Interviewer: What surface of the target does the binder cover?

Designer: A largely helical face of FliT, a flagellar protein from Bacillaceae, where hydrophobic side chains lie among polar and charged ones. The binder is a nanobody. Every structure and every verdict on binding here comes from prediction, not measurement.

Interviewer: The target sequence is: MSSIQDLLLCNGDLLQMLRKGLPEDEKREAYLADINKLLDKRNTVLMNVDFSDGSVQQQKEQLIREDAEIRKLMADQQNTIKEDIKRLKAQRQKKRQYANPYQSLAQQDGIFYDKRK

The starting nanobody is: EVQLVESGGGVVQPGGSLRLSCAASGFTLIFNTMYWYRQAAGIERELIASIDNLGRTNYVDSVKGRFTISRDNSENTMYLQMNSLRAEDTGLYYCAARLGIPRFGGDTEYDYWGQGTLVTVSS

Backbone model:
Amino acid sequence: MSSIQDLLLCNGDLLQMLRKGLPEDEKREAYLADINKLLDKRNTVLMNVDFSDGSVQQQKEQLIREDAEIRKLMADQQNTIKEDIKRLKAQRQKKRQYANPYQSLAQQDGIFYDKRK
Amino acid sequence: EVQLVESGGGVVQPGGSLRLSCAASGFTLIFNTMYWYRQAAGIERELIASIDNLGRTNYVDSVKGRFTISRDNSENTMYLQMNSLRAEDTGLYYCAARLGIPRFGGDTEYDYWGQGTLVTVSS
């Protein structure tokens, strides 16, 4: 199985999930974790693909279009998550606290290492 | 190994031009967004330009119209053409690459940085 074919499969899996959109509430944490897992796999596959072969030009063009769609869908969903966090902060300041459905994203920020210190 | 190497820095008078290069090895640029950052003394590193895999560019306001980012995927190299240079453009210029598509909430884990090339604009 060629590495380009593996990359096409990764894009297909990502697009299938992303096109369904953000799930509600309790399912978001698992959804975001699953997307991130697929991205990790895709990025590993991407590093191993040989793009120097001119005979796969149509596959390259498909991968470029799919890459752009994945990025757009993720950016849209990131904006939605940002707006949801903003609403939760406003609700918490008024009178109540609700469980933060994005706690796993905040925890992932806590895993970040700054290599430039 | 993944490596980014900047070149083309130097000393130039105000109003002058420089062209910076960022050569990549150990990975292909074809699917990556590439970035130029600069750092003046005592200031945090700032993003100044980016170019994505479709050739779409973004610039901060302070360099729009003066700087042009471009890429040559066949040479695995990114460029920054800097025209109408000003004293405030003085600094260390870095190229950066993001491998693949960044995770939700985890952008910096995939960035690679060059060592920087110095640009000095002095009158």

Numbering is sequential along each chain, with no antibody scheme. The first round changes the nanobody's Phe31 to Ile in CDR1 and Phe104 to Ile in CDR3. What happens?

Designer: It scores about level with the start, which remains the incumbent, our best design so far. Ile31 keeps FliT's Leu46 but loses Phe51, Leu63 and Ile64. Ile104 gives up FliT's Ile35 and Gln77, retaining Leu32, Met74, Gln78 and a backbone hydrogen bond to Asn36. Smaller hydrophobic side chains seem tolerated here.

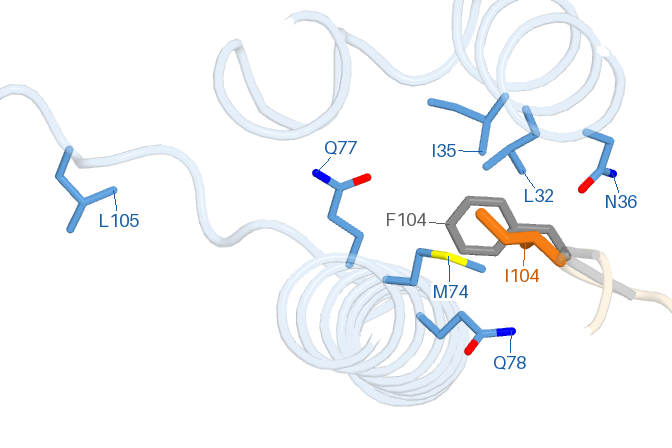
Phe104 to Ile, with the old side chain gray, the new one orange, and target residues including Leu32, Met74 and Gln78 blue. In every panel, a dashed line is a polar contact in that particular model; the text counts only contacts that most of the models share.

Interviewer: What about Phe31 to Leu with Thr33 to Asp, both in CDR1?

Designer: This outperforms the incumbent in silico, and both changes carry forward. In a shifted pose, Leu31 loses FliT's Phe51, keeps Leu46, Leu63 and Ile64, and adds Asp67 and a backbone hydrogen bond to Arg71. Where Thr33 had no lasting contact, Asp33 forms a salt bridge with that arginine. Charge pairing plausibly helps, though neither change is isolated.

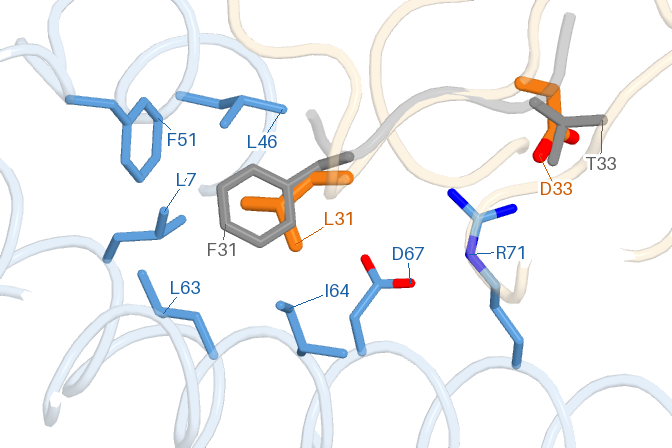
Phe31 to Leu and Thr33 to Asp, with target Leu46, Leu63, Ile64, Asp67 and Arg71.

Interviewer: And Asn32 to Glu in CDR1, with Leu99 to Asn in CDR3?

Designer: The pair scores below the incumbent and is dropped. Asn32 only grazed FliT's Leu46, whereas Glu32 makes a salt bridge to Arg71. But polar Asn99 gives up leucine's packing against target Met47, and the binder's Gly100 loses its backbone bond to Arg71. Those losses may outweigh the added charge pair.

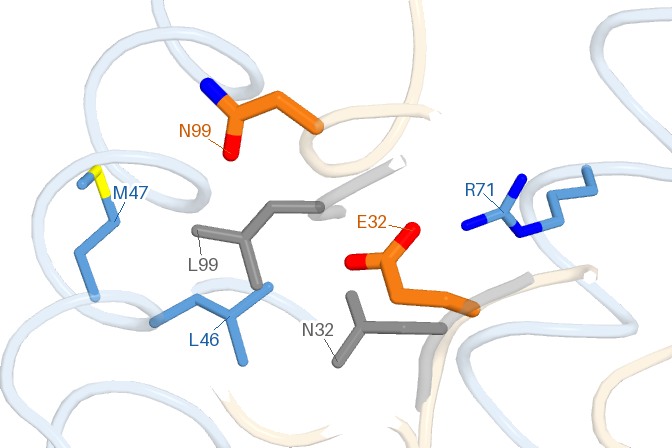
Leu99 to Asn and Asn32 to Glu, with target Leu46, Met47 and Arg71.

Interviewer: Gly26 to Tyr in CDR1, with Arg103 to Ser in CDR3?

Designer: It underperforms heavily in silico. Arg103 lay against FliT's Asn36 and formed a salt bridge with Asp40; short, neutral serine does neither. Gly26 brushed target Met47, and Tyr26 finds no stable partner. The pose moves, and the binder's Leu31 loses contacts too. The missing salt bridge is a likely contributor.

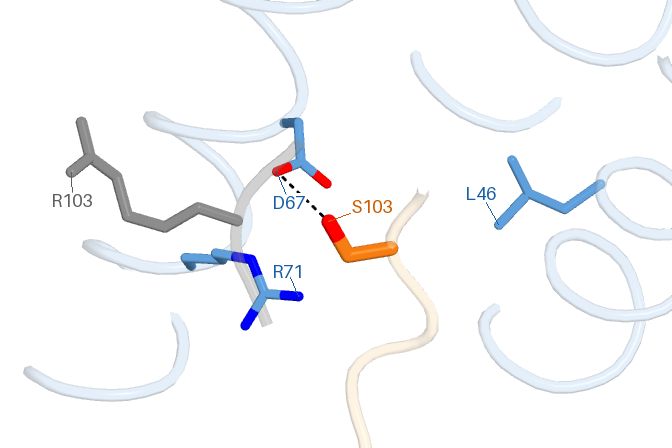
Arg103 to Ser, the old binder overlaid on the new pose, with target Leu46, Asp67 and Arg71.

Interviewer: How do Ile101 to Asp and Tyr112 to Arg fare in CDR3?

Designer: They score far below the incumbent, with no reliable placement on the target. Ile101 nestled among FliT's Leu39, Arg42, Asp67, Ile70, Arg71 and Met74, while Tyr112 hardly reached Met47. Burying a carboxylate in isoleucine's partly hydrophobic pocket is probably costly.

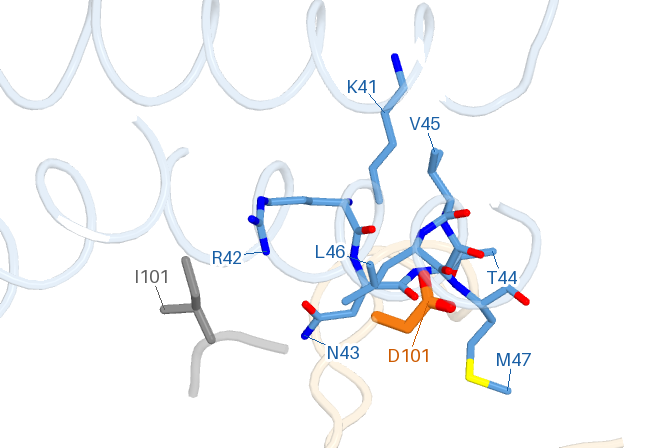
Ile101 to Asp, overlaid on the earlier pose, with target Arg42, Asn43, Leu46 and Met47.

Interviewer: And Ile101 to Ala alone?

Designer: That also underperforms by a wide margin in silico, leaving the pose uncertain. This time the loss belongs to a single change. Alanine adds no charge but is too short to fill the pocket, so isoleucine's bulk appears to matter.

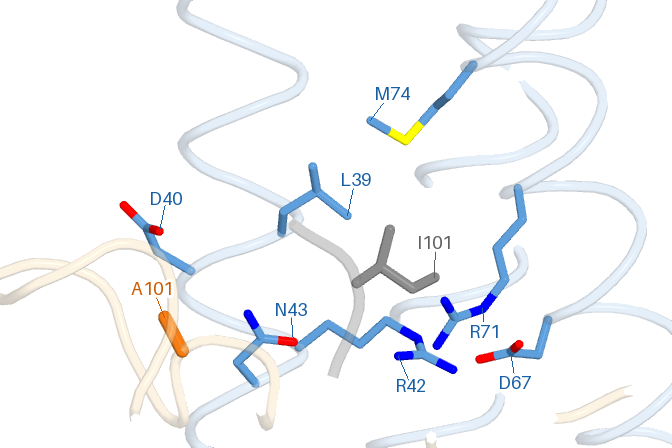
Ile101 to Ala, overlaid on the earlier pose, with target Leu39, Arg42, Arg71 and Met74.

Interviewer: What comes of Gly26 to Trp, with Pro102 to Val in CDR3?

Designer: The variant scores far below the incumbent and has no dependable pose. Gly26 only skimmed FliT's Met47, as Pro102 did Leu39, Arg71 and Met74, so contacts don't explain it. Glycine or proline may be supporting a loop's shape.

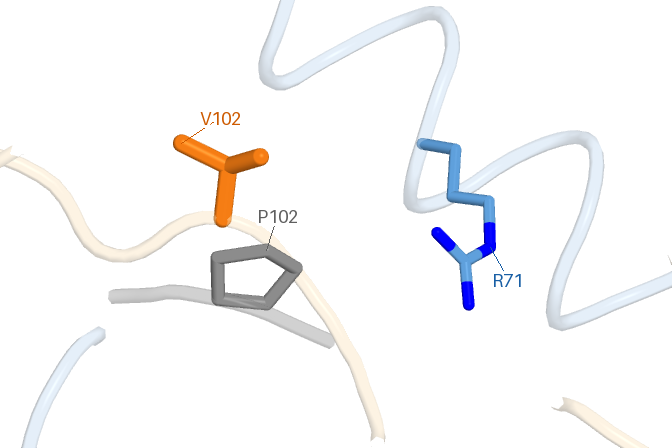
Pro102 to Val, with target Arg71.

Interviewer: Ile30 to Phe in CDR1, with Leu99 to Val?

Designer: This scores above the incumbent and replaces it. Ile30 touched FliT's Lys60 and Ile64; the larger ring also reaches Phe51 and Leu63. Val99 stays against target Met47, where the binder's Phe27 and Tyr112 now settle as Val2 leaves. Leu31 loses its backbone bond to target Arg71. Broader hydrophobic coverage may explain the gain, though either change could be responsible.

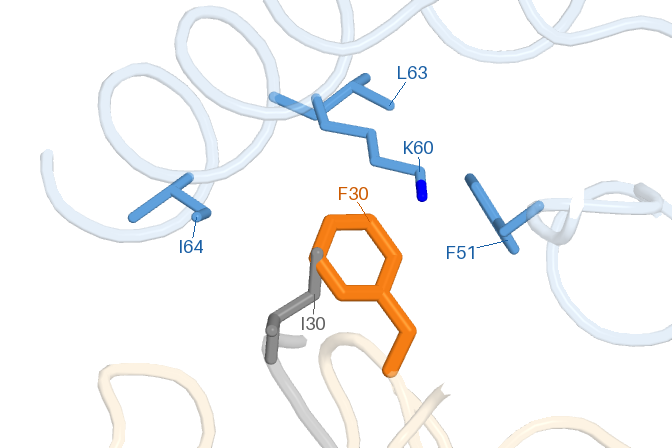
Ile30 to Phe, with target Phe51, Lys60, Leu63 and Ile64.

Interviewer: What about Asn53 to Glu in CDR2, with Phe104 to Ser?

Designer: In silico it underperforms severely, and no trustworthy pose emerges. Asn53 hydrogen-bonded to FliT's Asp67, which glutamate could repel. Serine, meanwhile, cannot replace the ring's packing against target Leu32, Ile35 and Met74. Both may hurt.

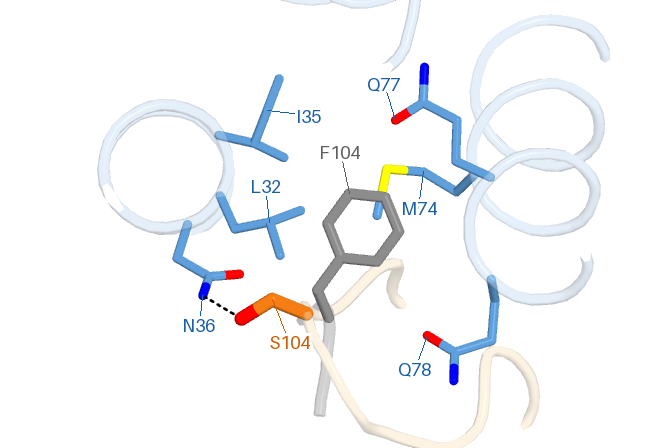
Phe104 to Ser, with target Leu32, Ile35, Asn36, Met74, Gln77 and Gln78.

Interviewer: And Asn53 to Ser by itself?

Designer: It outperforms the incumbent in silico and is kept. Serine preserves the hydrogen bond to FliT's Asp67 while shedding asparagine's packing against Arg71. The binder's Val99 also gains packing and a backbone bond with target Asn43. A smaller, neutral donor may let the loops seat better.

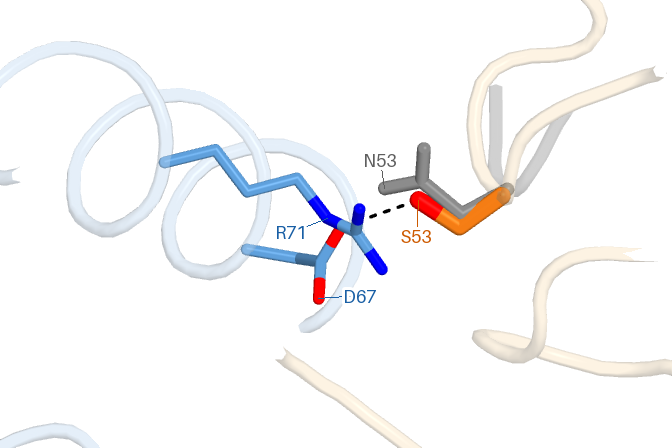
Asn53 to Ser, with target Asp67 and Arg71.

Interviewer: Asp107 to Gly, in CDR3?

Designer: It roughly ties with the incumbent, so Asp107 stays. Neither residue makes a sustained contact with FliT, which fits the result.

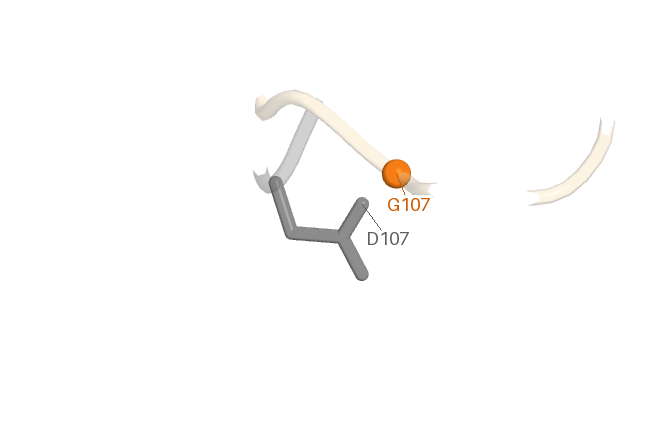
Asp107 to Gly, with no target residue near enough to draw.

Interviewer: How about Thr28 to Ser in CDR1, with Tyr110 to Lys in CDR3?

Designer: Together they score above the incumbent, and both carry forward. Ser28 rests against FliT's Phe51 as threonine did, and position 110 has no steady partner before or after. The contacts leave this gain unexplained.

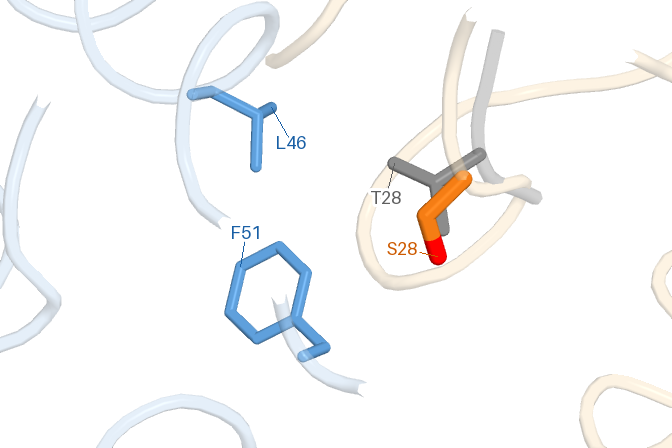
Thr28 to Ser, with target Leu46 and Phe51.

Interviewer: Phe30 to Asp, with Asp33 to Glu?

Designer: This round scores far below the incumbent. Asp30 keeps FliT's Phe51 and forms a salt bridge with Lys60, but loses Leu63 and Ile64. Glu33 preserves the bridge to target Arg71. The new charge pair seems a poor exchange for aromatic packing, although the longer acid at 33 may also cost something.

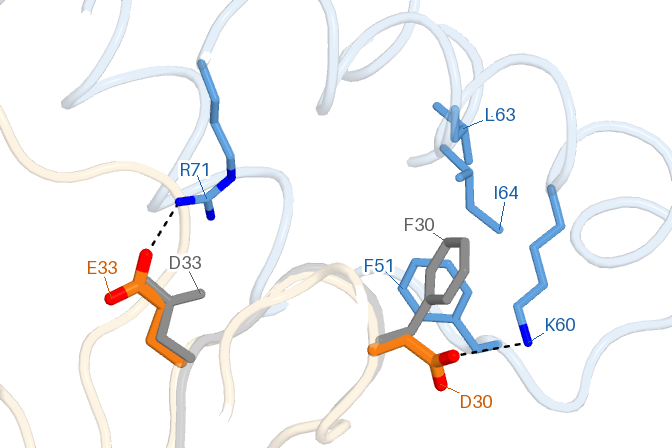
Phe30 to Asp and Asp33 to Glu, with target Phe51, Lys60, Leu63, Ile64 and Arg71.

Interviewer: What follows from Arg56 to Lys in CDR2, with Phe104 to Asn?

Designer: It greatly underperforms in silico and cannot be placed with confidence. Arg56 sat near FliT's similarly charged Arg71, and lysine keeps that charge. The sharper chemical change is at 104, where a polar residue again replaces the ring covering target Leu32, Ile35 and Met74. That is the likelier cause.

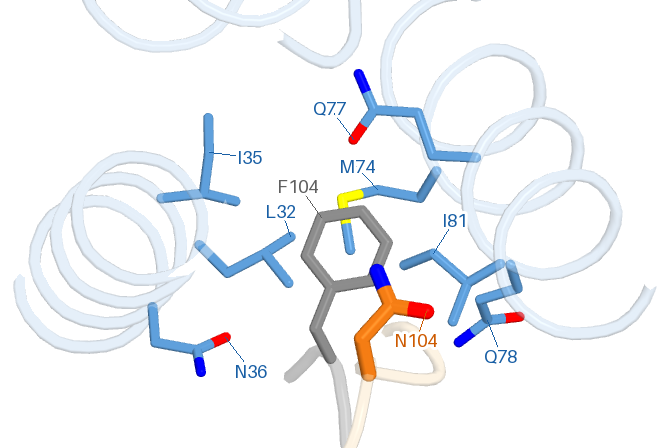
Phe104 to Asn, with target Leu32, Ile35, Met74, Gln78 and Ile81.

Interviewer: Leu31 to Phe, with Val99 to Pro?

Designer: The combination scores below the incumbent. Phe31 adds FliT's Leu7 and Arg42 to leucine's contacts. Pro99, which lacks a backbone NH, loses valine's bond to target Asn43 and its packing there and on Met47, bonding to Arg71 instead. The pose shifts and CDR1's contacts rearrange. The losses around Asn43 and Met47 may outweigh the ring's extra reach.

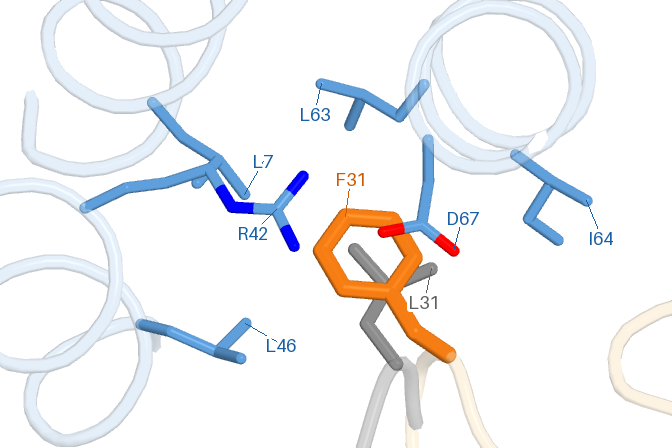
Leu31 to Phe, with target Leu7, Arg42, Leu46, Leu63, Ile64 and Asp67.

Interviewer: And Ser53 to Pro, with Arg103 to Asn?

Designer: They underperform the incumbent in silico. Ser53 by now hydrogen-bonds to FliT's Asp67 and Arg71, whereas proline merely leans on Arg71. Asn103 keeps target Asn36 but loses the Asp40 salt bridge, and the pose moves. Either loss of polar pairing could account for the decline.

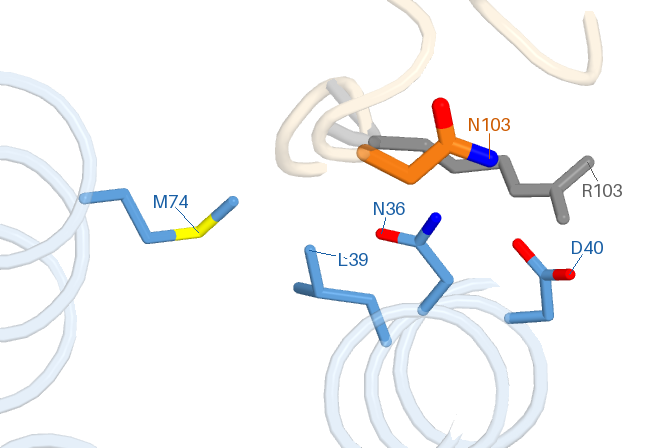
Arg103 to Asn, with target Asn36, Leu39, Asp40 and Met74.

Interviewer: What about Ile101 to Leu with Pro102 to Leu?

Designer: It scores far below the incumbent. In an altered pose, Leu101 leaves the pocket and just brushes FliT's Asn43, while Leu102 presses on Leu39, Arg71 and Met74, which proline only skimmed. The binder's Asp33 loses its salt bridge. Hydrophobicity alone seems insufficient; side-chain branching or loop shape probably matters too.

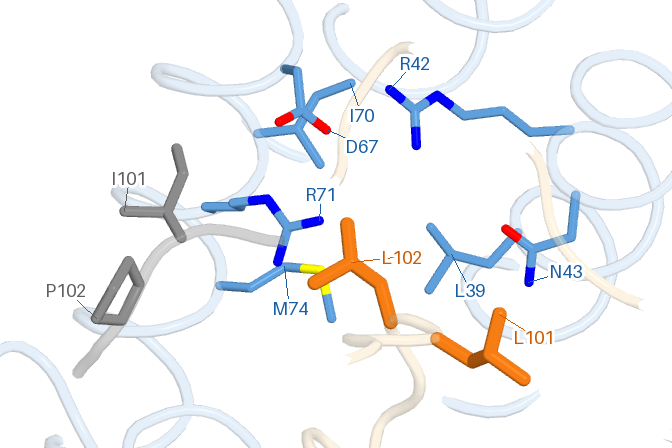
Ile101 to Leu and Pro102 to Leu, the old binder overlaid on the new pose, with target Leu39, Asn43, Arg71 and Met74.

Interviewer: Which design is best overall?

Designer: The one from round twelve, which scores far above the start and has a confidently predicted interface. It carries Thr28 to Ser, Ile30 to Phe, Phe31 to Leu, Thr33 to Asp, Asn53 to Ser, Leu99 to Val and Tyr110 to Lys.

Its sequence is: EVQLVESGGGVVQPGGSLRLSCAASGFSLFLNDMYWYRQAAGIERELIASIDSLGRTNYVDSVKGRFTISRDNSENTMYLQMNSLRAEDTGLYYCAARVGIPRFGGDTEKDYWGQGTLVTVSS

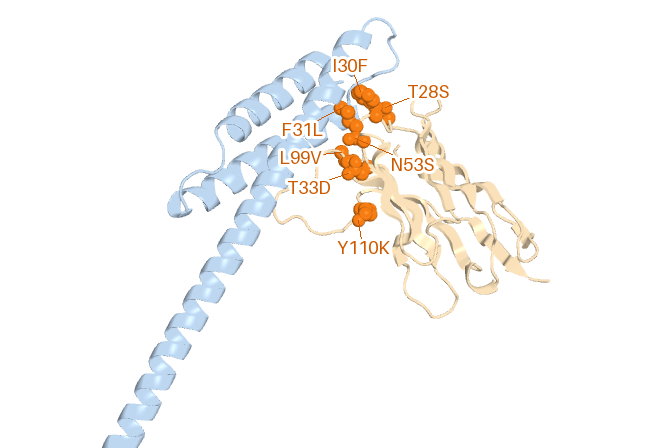
The whole final complex, target pale blue and binder pale orange, with side chains that differ from the start as orange spheres.

Interviewer: So what does this target want from a binder?

Designer: The predictions favor hydrophobic anchors: Ile101 in the pocket by FliT's Leu39, Ile70 and Met74, and Phe104, or perhaps isoleucine, against its Leu32 and Met74. They favor Phe30 and Leu31 over the target's Leu46, Phe51, Leu63 and Ile64 patch, and Val99 on its Met47.

Around those anchors, they favor matched polar partners: Asp33 for FliT's Arg71, Arg103 for its Asp40, and a small neutral donor, Ser53, for its Asp67. They disfavor shrinking Ile101. With less certainty, since the changes come in pairs, they also argue against replacing Pro102, removing the charge at 103, using proline at 53 or 99, and putting polar side chains at 30, 99, 101 or 104.